The target is a flavodoxin-like domain-containing protein from Anaerobutyricum.

Target sequence: MQLLKIYYAYFSPGNTTEKVVSHIASSFQNYPVESINLTDYATRQEDYYFKENELLIIGVPAYGGRVPAPVVDALRHFTGSNTPVVLVATYGNRDIDDTLIELKKNVIDKGFIPVGAASFVCQHTFLKECAEGRLMKKI

Starting minibinder sequence: NDENLSKEELREKFEKEFEKLKEEFKKMDPFSALIAEKFAKGAYDFAIEQQISNPDVGVYVGDILFNQ

In silico complex, binder last:
Amino acid sequence: MQLLKIYYAYFSPGNTTEKVVSHIASSFQNYPVESINLTDYATRQEDYYFKENELLIIGVPAYGGRVPAPVVDALRHFTGSNTPVVLVATYGNRDIDDTLIELKKNVIDKGFIPVGAASFVCQHTFLKECAEGRLMKKI
Amino acid sequence: NDENLSKEELREKFEKEFEKLKEEFKKMDPFSALIAEKFAKGAYDFAIEQQISNPDVGVYVGDILFNQ
Repeated sequence: MQLLKIYYAYFSPGNTTEKVVSHIASSFQNYPVESINLTDYATRQEDYYFKENELLIIGVPAYGGRVPAPVVDALRHFTGSNTPVVLVATYGNRDIDDTLIELKKNVIDKGFIPVGAASFVCQHTFLKECAEGRLMKKI
Repeated sequence: NDENLSKEELREKFEKEFEKLKEEFKKMDPFSALIAEKFAKGAYDFAIEQQISNPDVGVYVGDILFNQ
């Protein structure tokens, strides 16, 4: 089976999650790529159907260690057909959460097959100054 | 602190981790392995190129996980 098309979907009010998933999508050179901006309310109301030879890259920020409620609502409109999915979660200066596990469950329920997942810890200089007492590990 | 790495040291670390992941990709079916390899490369390249060495804004890879 050959991969025919790539979608990258994101909920990204602060733009960091969008940058991550769009960059990951660019590693798939020579494939048609479509973006799905779930930050946009109207986009979250649209139905999307995915084939088994397509890829979904989906990225969300962690809100309280969870998938944001707008994303859960938008996923009601997603329908996979044993479609491979890769999962991305972005975090501020937090170390522990269940966001990727929750996202995985949600996409499985919609007919996707998780292939991989990644988390990214995002630190801004302002947040770094506020968080220095929390001792974040760097890769 | 003790984990202050140069850009070159970070790149070498990520390249070494990516090579370890290739053993995991061999265990996957070819279709999933293609996806996993490109996904992992994209994730590490982003961390290296966009944010890791920037003291004002940093993006760090936490975990990279694969099914099967």

Every structure and binding effect described here is predicted by computer rather than measured.

## Trial 1: Q50E

The starting design is the first incumbent. Q50E acts on its second helix, where Gln50 has no lasting contact with the target. The Q50E form is predicted to perform on a par with the incumbent and is not kept.

Glu50 forms a salt bridge with target Lys19, but the binder shifts and its Val57 leaves target His124. The gain and loss may cancel.

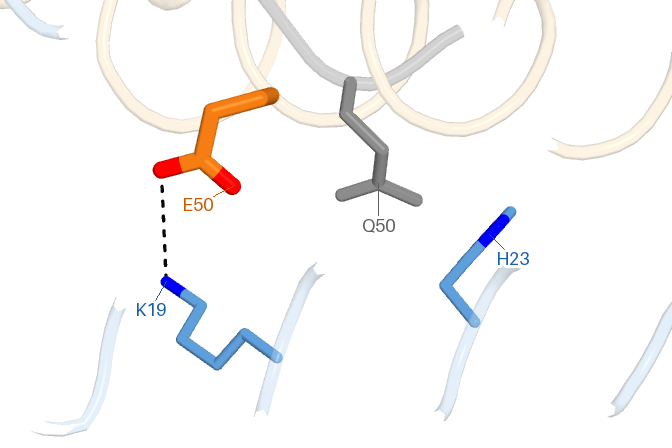
Q50E beside target Lys19 and His23, with the old side chain gray, the new one orange and target residues blue. In every panel, a dashed line is a polar contact in that particular model; the text follows the consensus of the predictions, so the two can differ.

## Trial 2: D45S

Asp45, on the same binder helix, only grazes target His23. With D45S, the binder likely ranks alongside the incumbent, which stays.

Ser45 hydrogen-bonds to target His23. A bond at the edge of an interface competes with water, which may be why it adds so little.

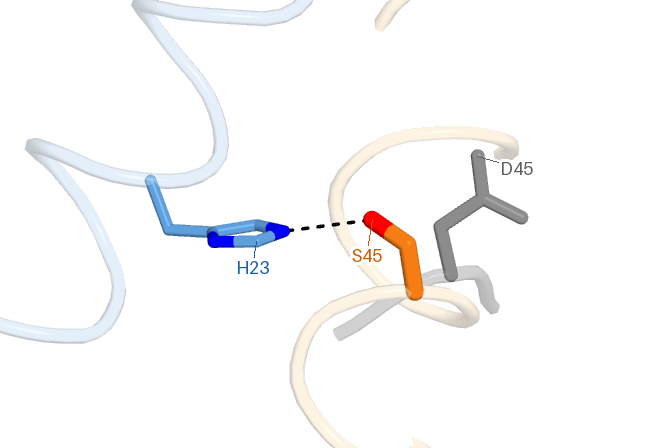
D45S beside target His23.

## Trial 3: L34M

Binder Leu34, also on the second helix, lightly touches target Tyr31. L34M leaves an equally good binder in the prediction and is set aside.

The flexible Met34 reaches target Leu3, and binder Phe31 picks up target Gln2. Trading one hydrophobic side chain for another probably buries little extra surface.

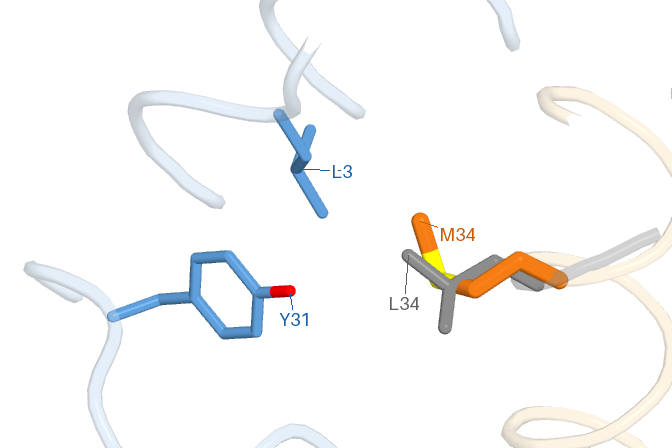
L34M with target Leu3 and Tyr31.

## Trial 4: D56E

Asp56, in the loop before the binder's strand, hydrogen-bonds through its backbone to target Thr125. The D56E form is expected to match the incumbent, so nothing is carried forward.

Glu56 gives up those bonds and merely brushes target His124. In the shifted pose, binder Val57 loses target His124 while binder Leu65 gains target Ile139. The bonds to Thr125 seem dispensable.

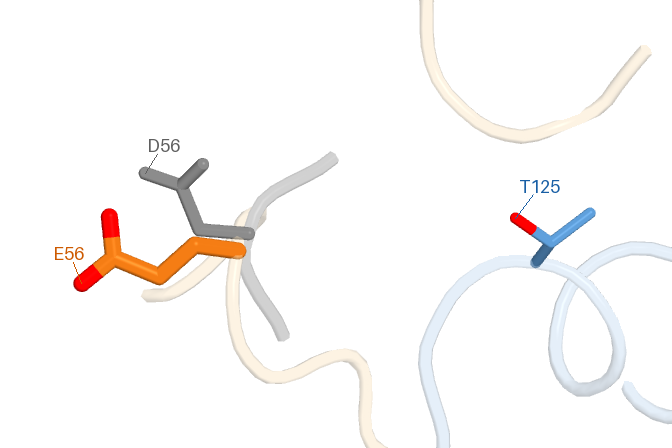
D56E near target Thr125.

## Trial 5: G58V, D63Y and I64W

Gly58, in the binder's strand, pairs backbone to backbone with target Gln123. In the following loop, binder Asp63 bonds to target Ser119 and binder Ile64 skims target Ala117 and Ala118. With these replacements, the binder likely ranks above the incumbent, and all three are carried forward.

The strand changes register: Val58 now pairs with target Ser119, while Tyr63 and Trp64 hold no stable contact. Binder Phe31, Phe39 and Ile52 gain target Gln2, Val88 and Phe126, respectively, although binder Val57 and Val59 lose packing. The new alignment may seat the binder better, but no single replacement can be credited.

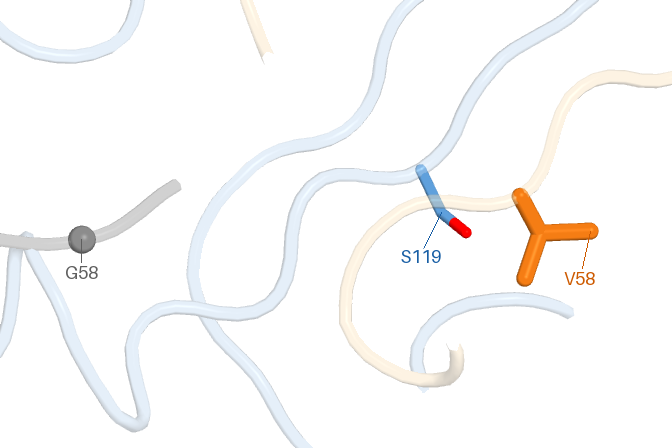
G58V with target Ser119, the old binder laid onto the new pose.

## Trial 6: D45V, Q51F and L65W

Binder Asp45 grazes target His23, and Gln51, in a binder loop, has no regular partner. Leu65, in the binder's tail, lies against target Pro114 and Gly116 and makes a backbone hydrogen bond to target Lys104. The replacements leave a weaker predicted binder and are dropped.

Val45 and Phe51 gain nothing, and Trp65 retains only target Gly116. As the pose moves, binder Ile35 loses target Phe28 and binder Ile52 loses target Phe126. The indole may be too bulky for the leucine's site.

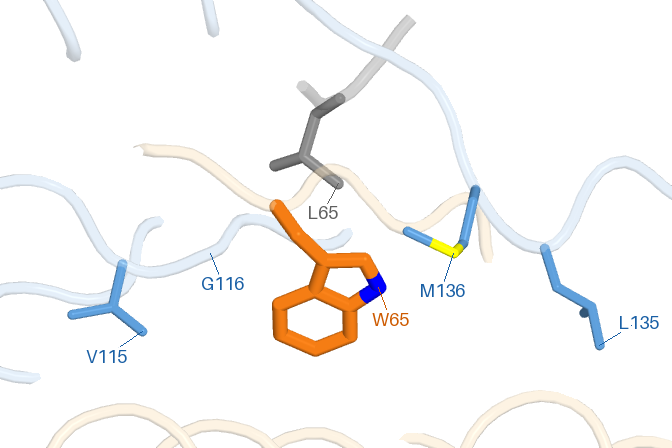
L65W with target Val115, Gly116, Leu135 and Met136, the old binder laid onto the new pose.

## Trial 7: E3A, K38P and L65Y

Binder Glu3 has no stable target contact, helical Lys38 rests on target Phe28, and Leu65 engages target Lys104, Pro114 and Gly116. This form is predicted to perform worse than the incumbent, which is retained.

Ala3 remains uninvolved, Pro38 meets target Ser27 and Phe28, and Tyr65 swaps the leucine's partners for target Val115. Binder Asp56 also unpairs from target Val121. Proline lacks the amide hydrogen a helix needs, so either helix strain or a dislodged tail could be responsible.

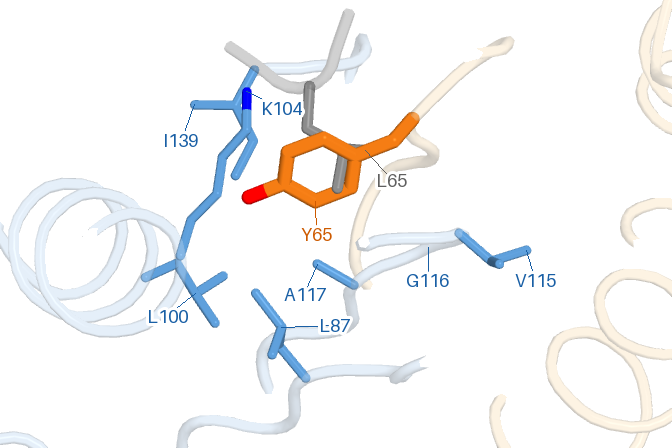
L65Y among target residues including Leu100, Lys104, Val115 and Gly116.

## Trial 8: V58S

Binder Val58 pairs through its backbone with target Ser119. With V58S, the binder likely ranks level with the incumbent, and valine stays.

Ser58 makes the same bond. The pairing uses main-chain atoms, which probably explains why a small polar side chain serves as well as a branched hydrophobic one.

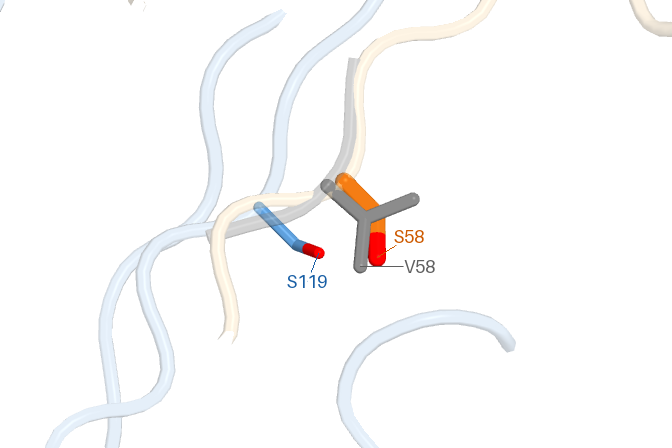
V58S opposite target Ser119.

## Trial 9: M28S, Y63R and F66E

All three sites lie in binder loops: Met28 just reaches target Val115, while Tyr63 and Phe66 have no settled partners. The replacements leave an equally good binder by prediction and are not adopted.

Arg63 brushes target Ile113, while Ser28 and Glu66 find no partner. The strand slides, pairing binder Asp56 with target Ser119 and binder Val58 with target Ala117. The new backbone bonds may simply stand in for the old.

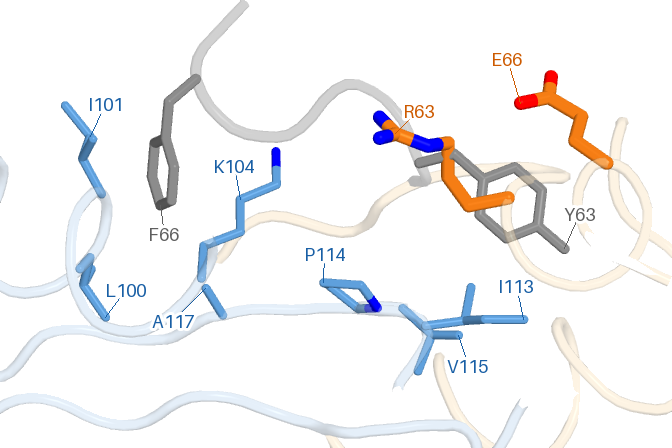
Y63R and F66E with target residues including Leu100, Lys104 and Ile113.

## Trial 10: V61Q

Val61, in the binder's strand, lightly touches target Val115 and Gly116. The V61Q form is computed to perform worse than the incumbent and is discarded.

Gln61 ends up loosely beside target Ala118, Ser119, Phe120, Arg134 and Leu135. Binder Asp56 unpairs from target Val121, and binder Ile52 leaves target Phe126. Valine's branched shape favors a strand, so a long polar side chain may unsettle this alignment.

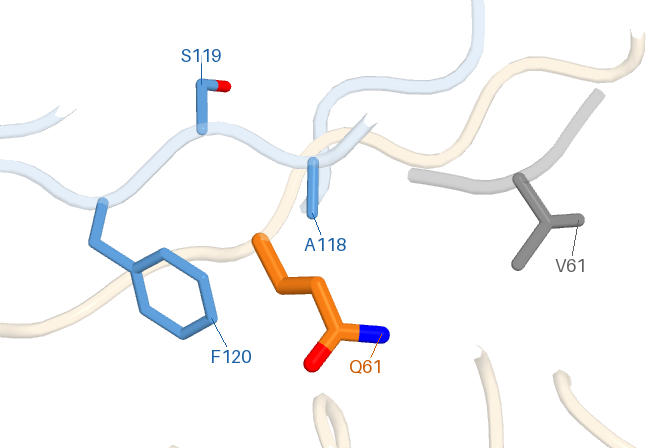
V61Q with target Ala118, Ser119 and Phe120, the old binder laid onto the new pose.

## Trial 11: A43L, G62V and Y63F

Ala43, on the binder's second helix, sits just within reach of target Ile24, Ala118 and Phe120. Binder Gly62 skims target Val115, and binder Tyr63 has no fixed partner. With these replacements, the binder likely ranks below the incumbent, which stands.

Leu43 presses on target Ala118 and Phe120, Val62 meets target Ile113, and Phe63 stays free. However, binder Phe39 loses target Val88, and binder Asp56 approaches the like charge of target Asp97. Added bulk may push the binder into a less favorable pose.

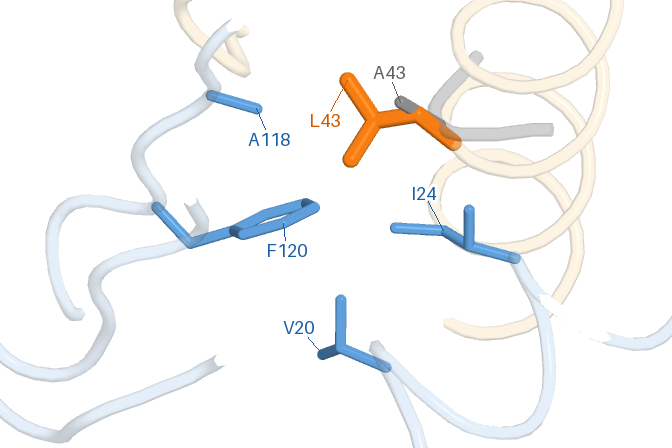
A43L with target Val20, Ile24, Ala118 and Phe120.

## Trial 12: G42D, D45E and F46W

Along the binder's second helix, Gly42 lies close to target His23, Ile24 and Ser27, Asp45 grazes target His23, and Phe46 covers target Lys19, Val20, His23 and Phe120. The replacements leave a weaker binder in the model and are not kept.

Asp42 hydrogen-bonds to target Ser27 but also lies against target Ile24. Glu45 changes little, and Trp46 loses target Lys19. The cost could come from placing a charge against a hydrophobic side chain, or from the larger ring fitting less well.

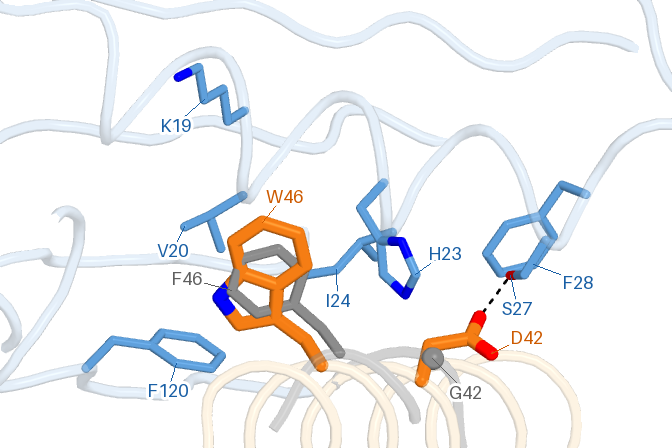
F46W and G42D with target residues including Lys19, His23, Ile24, Ser27 and Phe120.

## Trial 13: D45Q, L65W and Q68D

Binder Asp45 borders target His23, binder Leu65 engages target Lys104, Pro114 and Gly116, and the binder's terminal Gln68 leans on target Ile101 and Lys104. This form is predicted to fare worse than the incumbent and is dropped.

Gln45 makes only glancing contacts, Trp65 again retains just target Gly116, and Asp68 lets go. Binder Val58 slips to target Gln123, its position's original partner. A loosened tail plausibly lets the strand move.

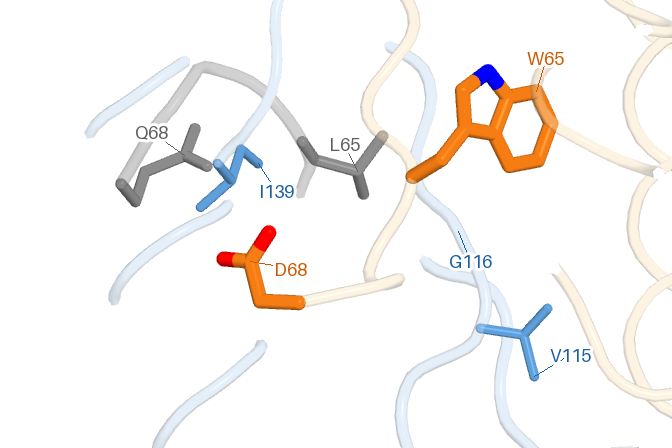
L65W and Q68D with target Val115, Gly116 and Ile139, the old binder laid onto the new pose.

## Trial 14: F31L, A43Y and L65E

Phe31, early in the binder's second helix, nestles among target Met1, Gln2, Leu3, Asn53 and Pro84. Binder Ala43 lightly touches target Ile24, Ala118 and Phe120, and binder Leu65 holds target Lys104, Pro114 and Gly116. With these replacements, the binder likely ranks far below the incumbent, which remains.

Tyr43 packs broadly and hydrogen-bonds to the backbone of target Ser119 and Phe120. Yet Leu31 scarcely reaches target Met1 and Leu3, Glu65 moves to target Lys138, and binder Ile35 and Phe39 each lose packing. Weakening two hydrophobic anchors probably outweighs the new bonds, and the tyrosine may itself crowd the interface.

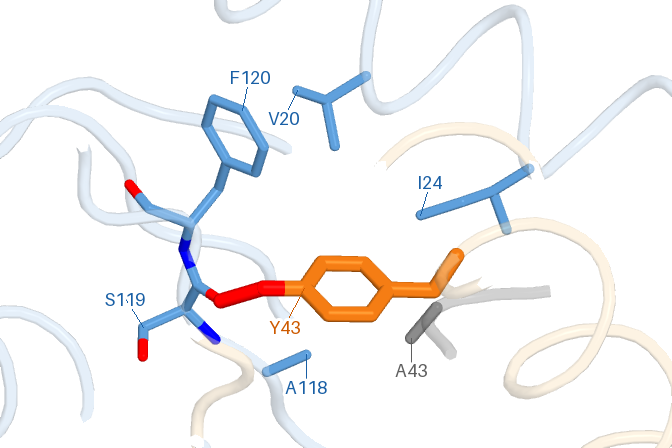
A43Y with target Val20, Ile24, Ala118, Ser119 and Phe120.

## Trial 15: W64G

Trp64, in the binder's tail, has no persistent target contact. W64G leaves a stronger predicted binder, which becomes the incumbent.

Gly64 only brushes target Ile113. The strand slides to pair binder Asp56 with target Ser119 and binder Val58 with target Ala117. That register brought no gain in trial 9, so it is an incomplete explanation. Removing an idle ring and freeing the backbone may help the tail settle.

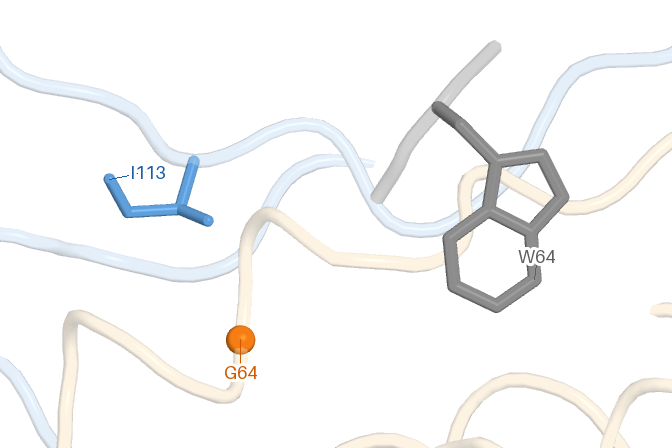
W64G near target Ile113, the old binder laid onto the new pose.

## Trial 16: D56N

Binder Asp56 now pairs through its backbone with target Ser119. The D56N form is expected to perform worse than the incumbent, so aspartate stays.

Asn56 bonds to target His124 and Thr125 as the strand returns to its starting register, and binder Phe46 and Gln50 lose target Phe126. Since glutamate was tolerated earlier, a negative charge here may help position the strand.

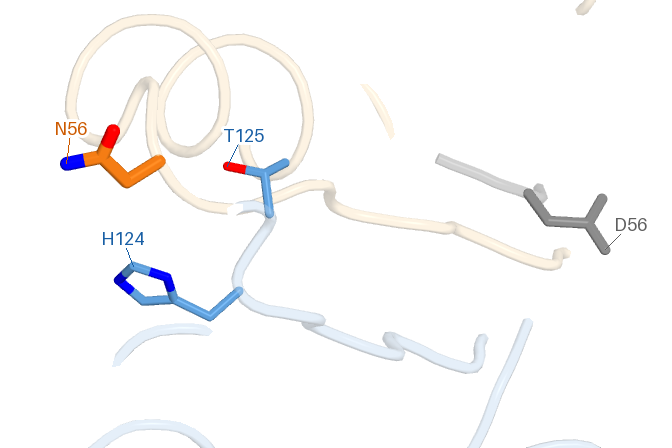
D56N with target His124 and Thr125, the old binder laid onto the new pose.

## Trial 17: L34M, V58S and Y63D

Binder Leu34 skims target Tyr31, and binder Val58 pairs with and rests on target Ala117. Binder Tyr63 now hydrogen-bonds to target Lys104 and lies against it and target Ile108 and Pro114. With these replacements, the binder likely ranks alongside the incumbent, which is kept.

Met34 makes faint contacts, Ser58 pairs with target Ser119, and Asp63 loses the tyrosine's partners. Binder Asp56 regains target Val121, which may compensate. Tyr63 appears not to be essential.

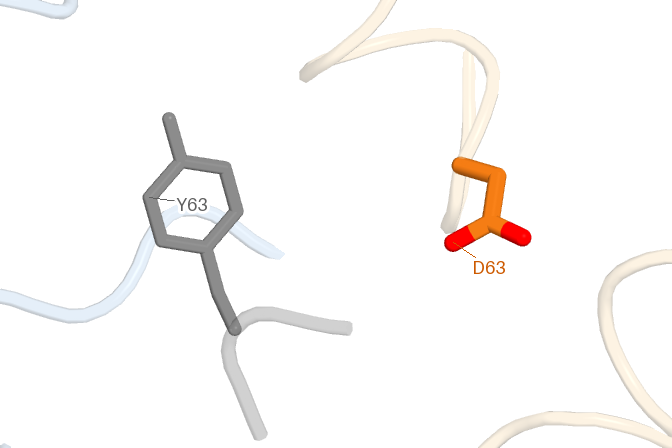
Y63D, the old binder laid onto the new pose, with no target residue close enough to be drawn.

## Trial 18: F14Y, V57A and F66L

Phe14, in the binder's first helix, and Phe66, in its tail, have no regular target partners. Val57, in its strand, grazes target Ala117 and Ala118. The replacements leave a stronger binder by prediction, and all three pass into the incumbent.

Tyr14 still makes no lasting contact, but Ala57 fits against target Phe120 and Leu66 against target Asp97 and Leu100. In the shifted pose, binder Glu49 hydrogen-bonds to target His23 and binder Ile35 trades target Val115 for Leu3. The smaller side chains may allow a closer fit, though their contributions cannot be separated.

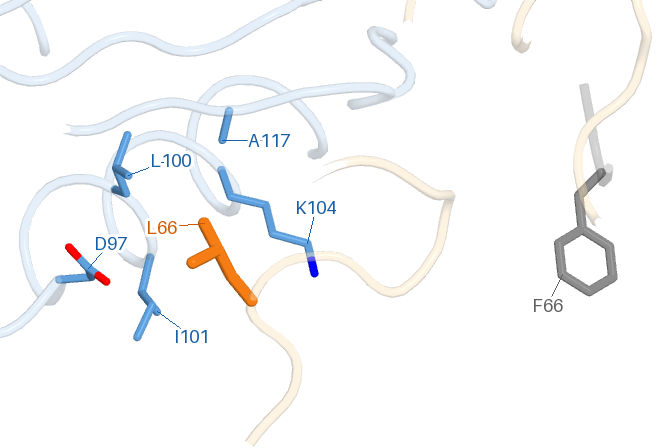
F66L with target residues including Asp97, Leu100 and Lys104, the old binder laid onto the new pose.

## Trial 19: F46K, Y63H and L65I

Binder Phe46 spans target Lys19, Val20, His23, Phe120 and Phe126, and binder Tyr63 rests on target Ile113. Binder Leu65 lies along target Pro114, Val115 and Gly116, its backbone bonded to target Lys104. This form is predicted to perform far worse than the incumbent and is discarded.

Lys46 loses target Lys19 and Phe126, and His63 disengages. Ile65 keeps the backbone bond but turns to target Leu100 and Ile101. Binder Glu49 also loses its bond to target His23. A positive charge in a largely hydrophobic patch near target Lys19 is a plausible cause, although the tail changes may contribute.

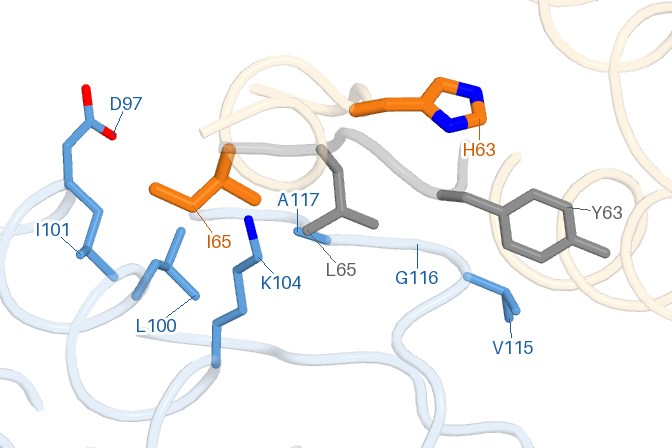
L65I and Y63H with target residues including Leu100, Ile101, Lys104 and Val115.

## What the target wants

The best design comes from trial 18 and is predicted to bind far better than the start, with a confidently modelled interface. It carries F14Y, V57A, G58V, D63Y, I64G and F66L.

Final sequence: NDENLSKEELREKYEKEFEKLKEEFKKMDPFSALIAEKFAKGAYDFAIEQQISNPDAVVYVGYGLLNQ

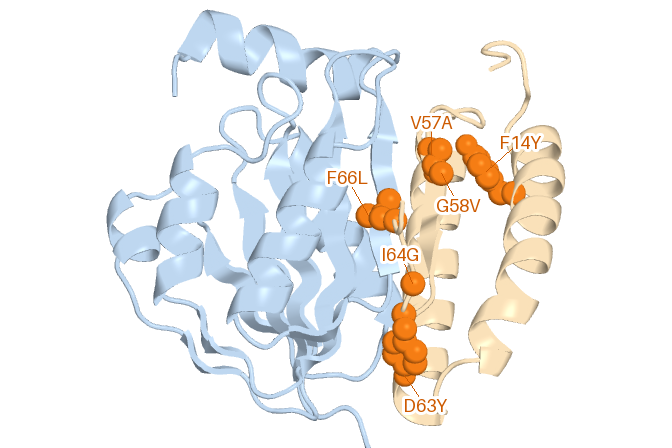
The final complex, with the target pale blue, the binder pale orange and side chains that differ from the start as orange spheres.

The predictions favor a hydrophobic face on the binder's second helix. Phe31 covers the target's N-terminus and Pro84, Ile35 meets target Phe28 and Leu55, Phe39 meets target Ile24, Val86 and Ala118, and Phe46 reaches target Val20, Phe120 and Phe126. Designs that altered Phe31 or Phe46 ranked lower, though always with other replacements present.

They also favor a strand paired along the target's backbone, with binder Asp56, Val58, Tyr60 and Gly62 opposite target Val121, Ser119, Ala117 and Val115. Binder position 56 seems to prefer an acid, which in the final model forms a salt bridge with target Arg94. Position 58 accepts valine or serine, position 61 prefers valine to glutamine, and alanine fits at 57.

In the binder's tail, the predictions favor glycine over tryptophan at 64 and leucine at 65, where every alternative belonged to a lower-ranked design. Leu66 fits against target Leu100, while position 63 is more forgiving.

The changes to avoid, on evidence from combined replacements, are bulk at binder position 43, charge at 42 or 46, and proline within the helix. Extra polar contacts at the rim, through 45 or 50, bring no predicted gain on their own.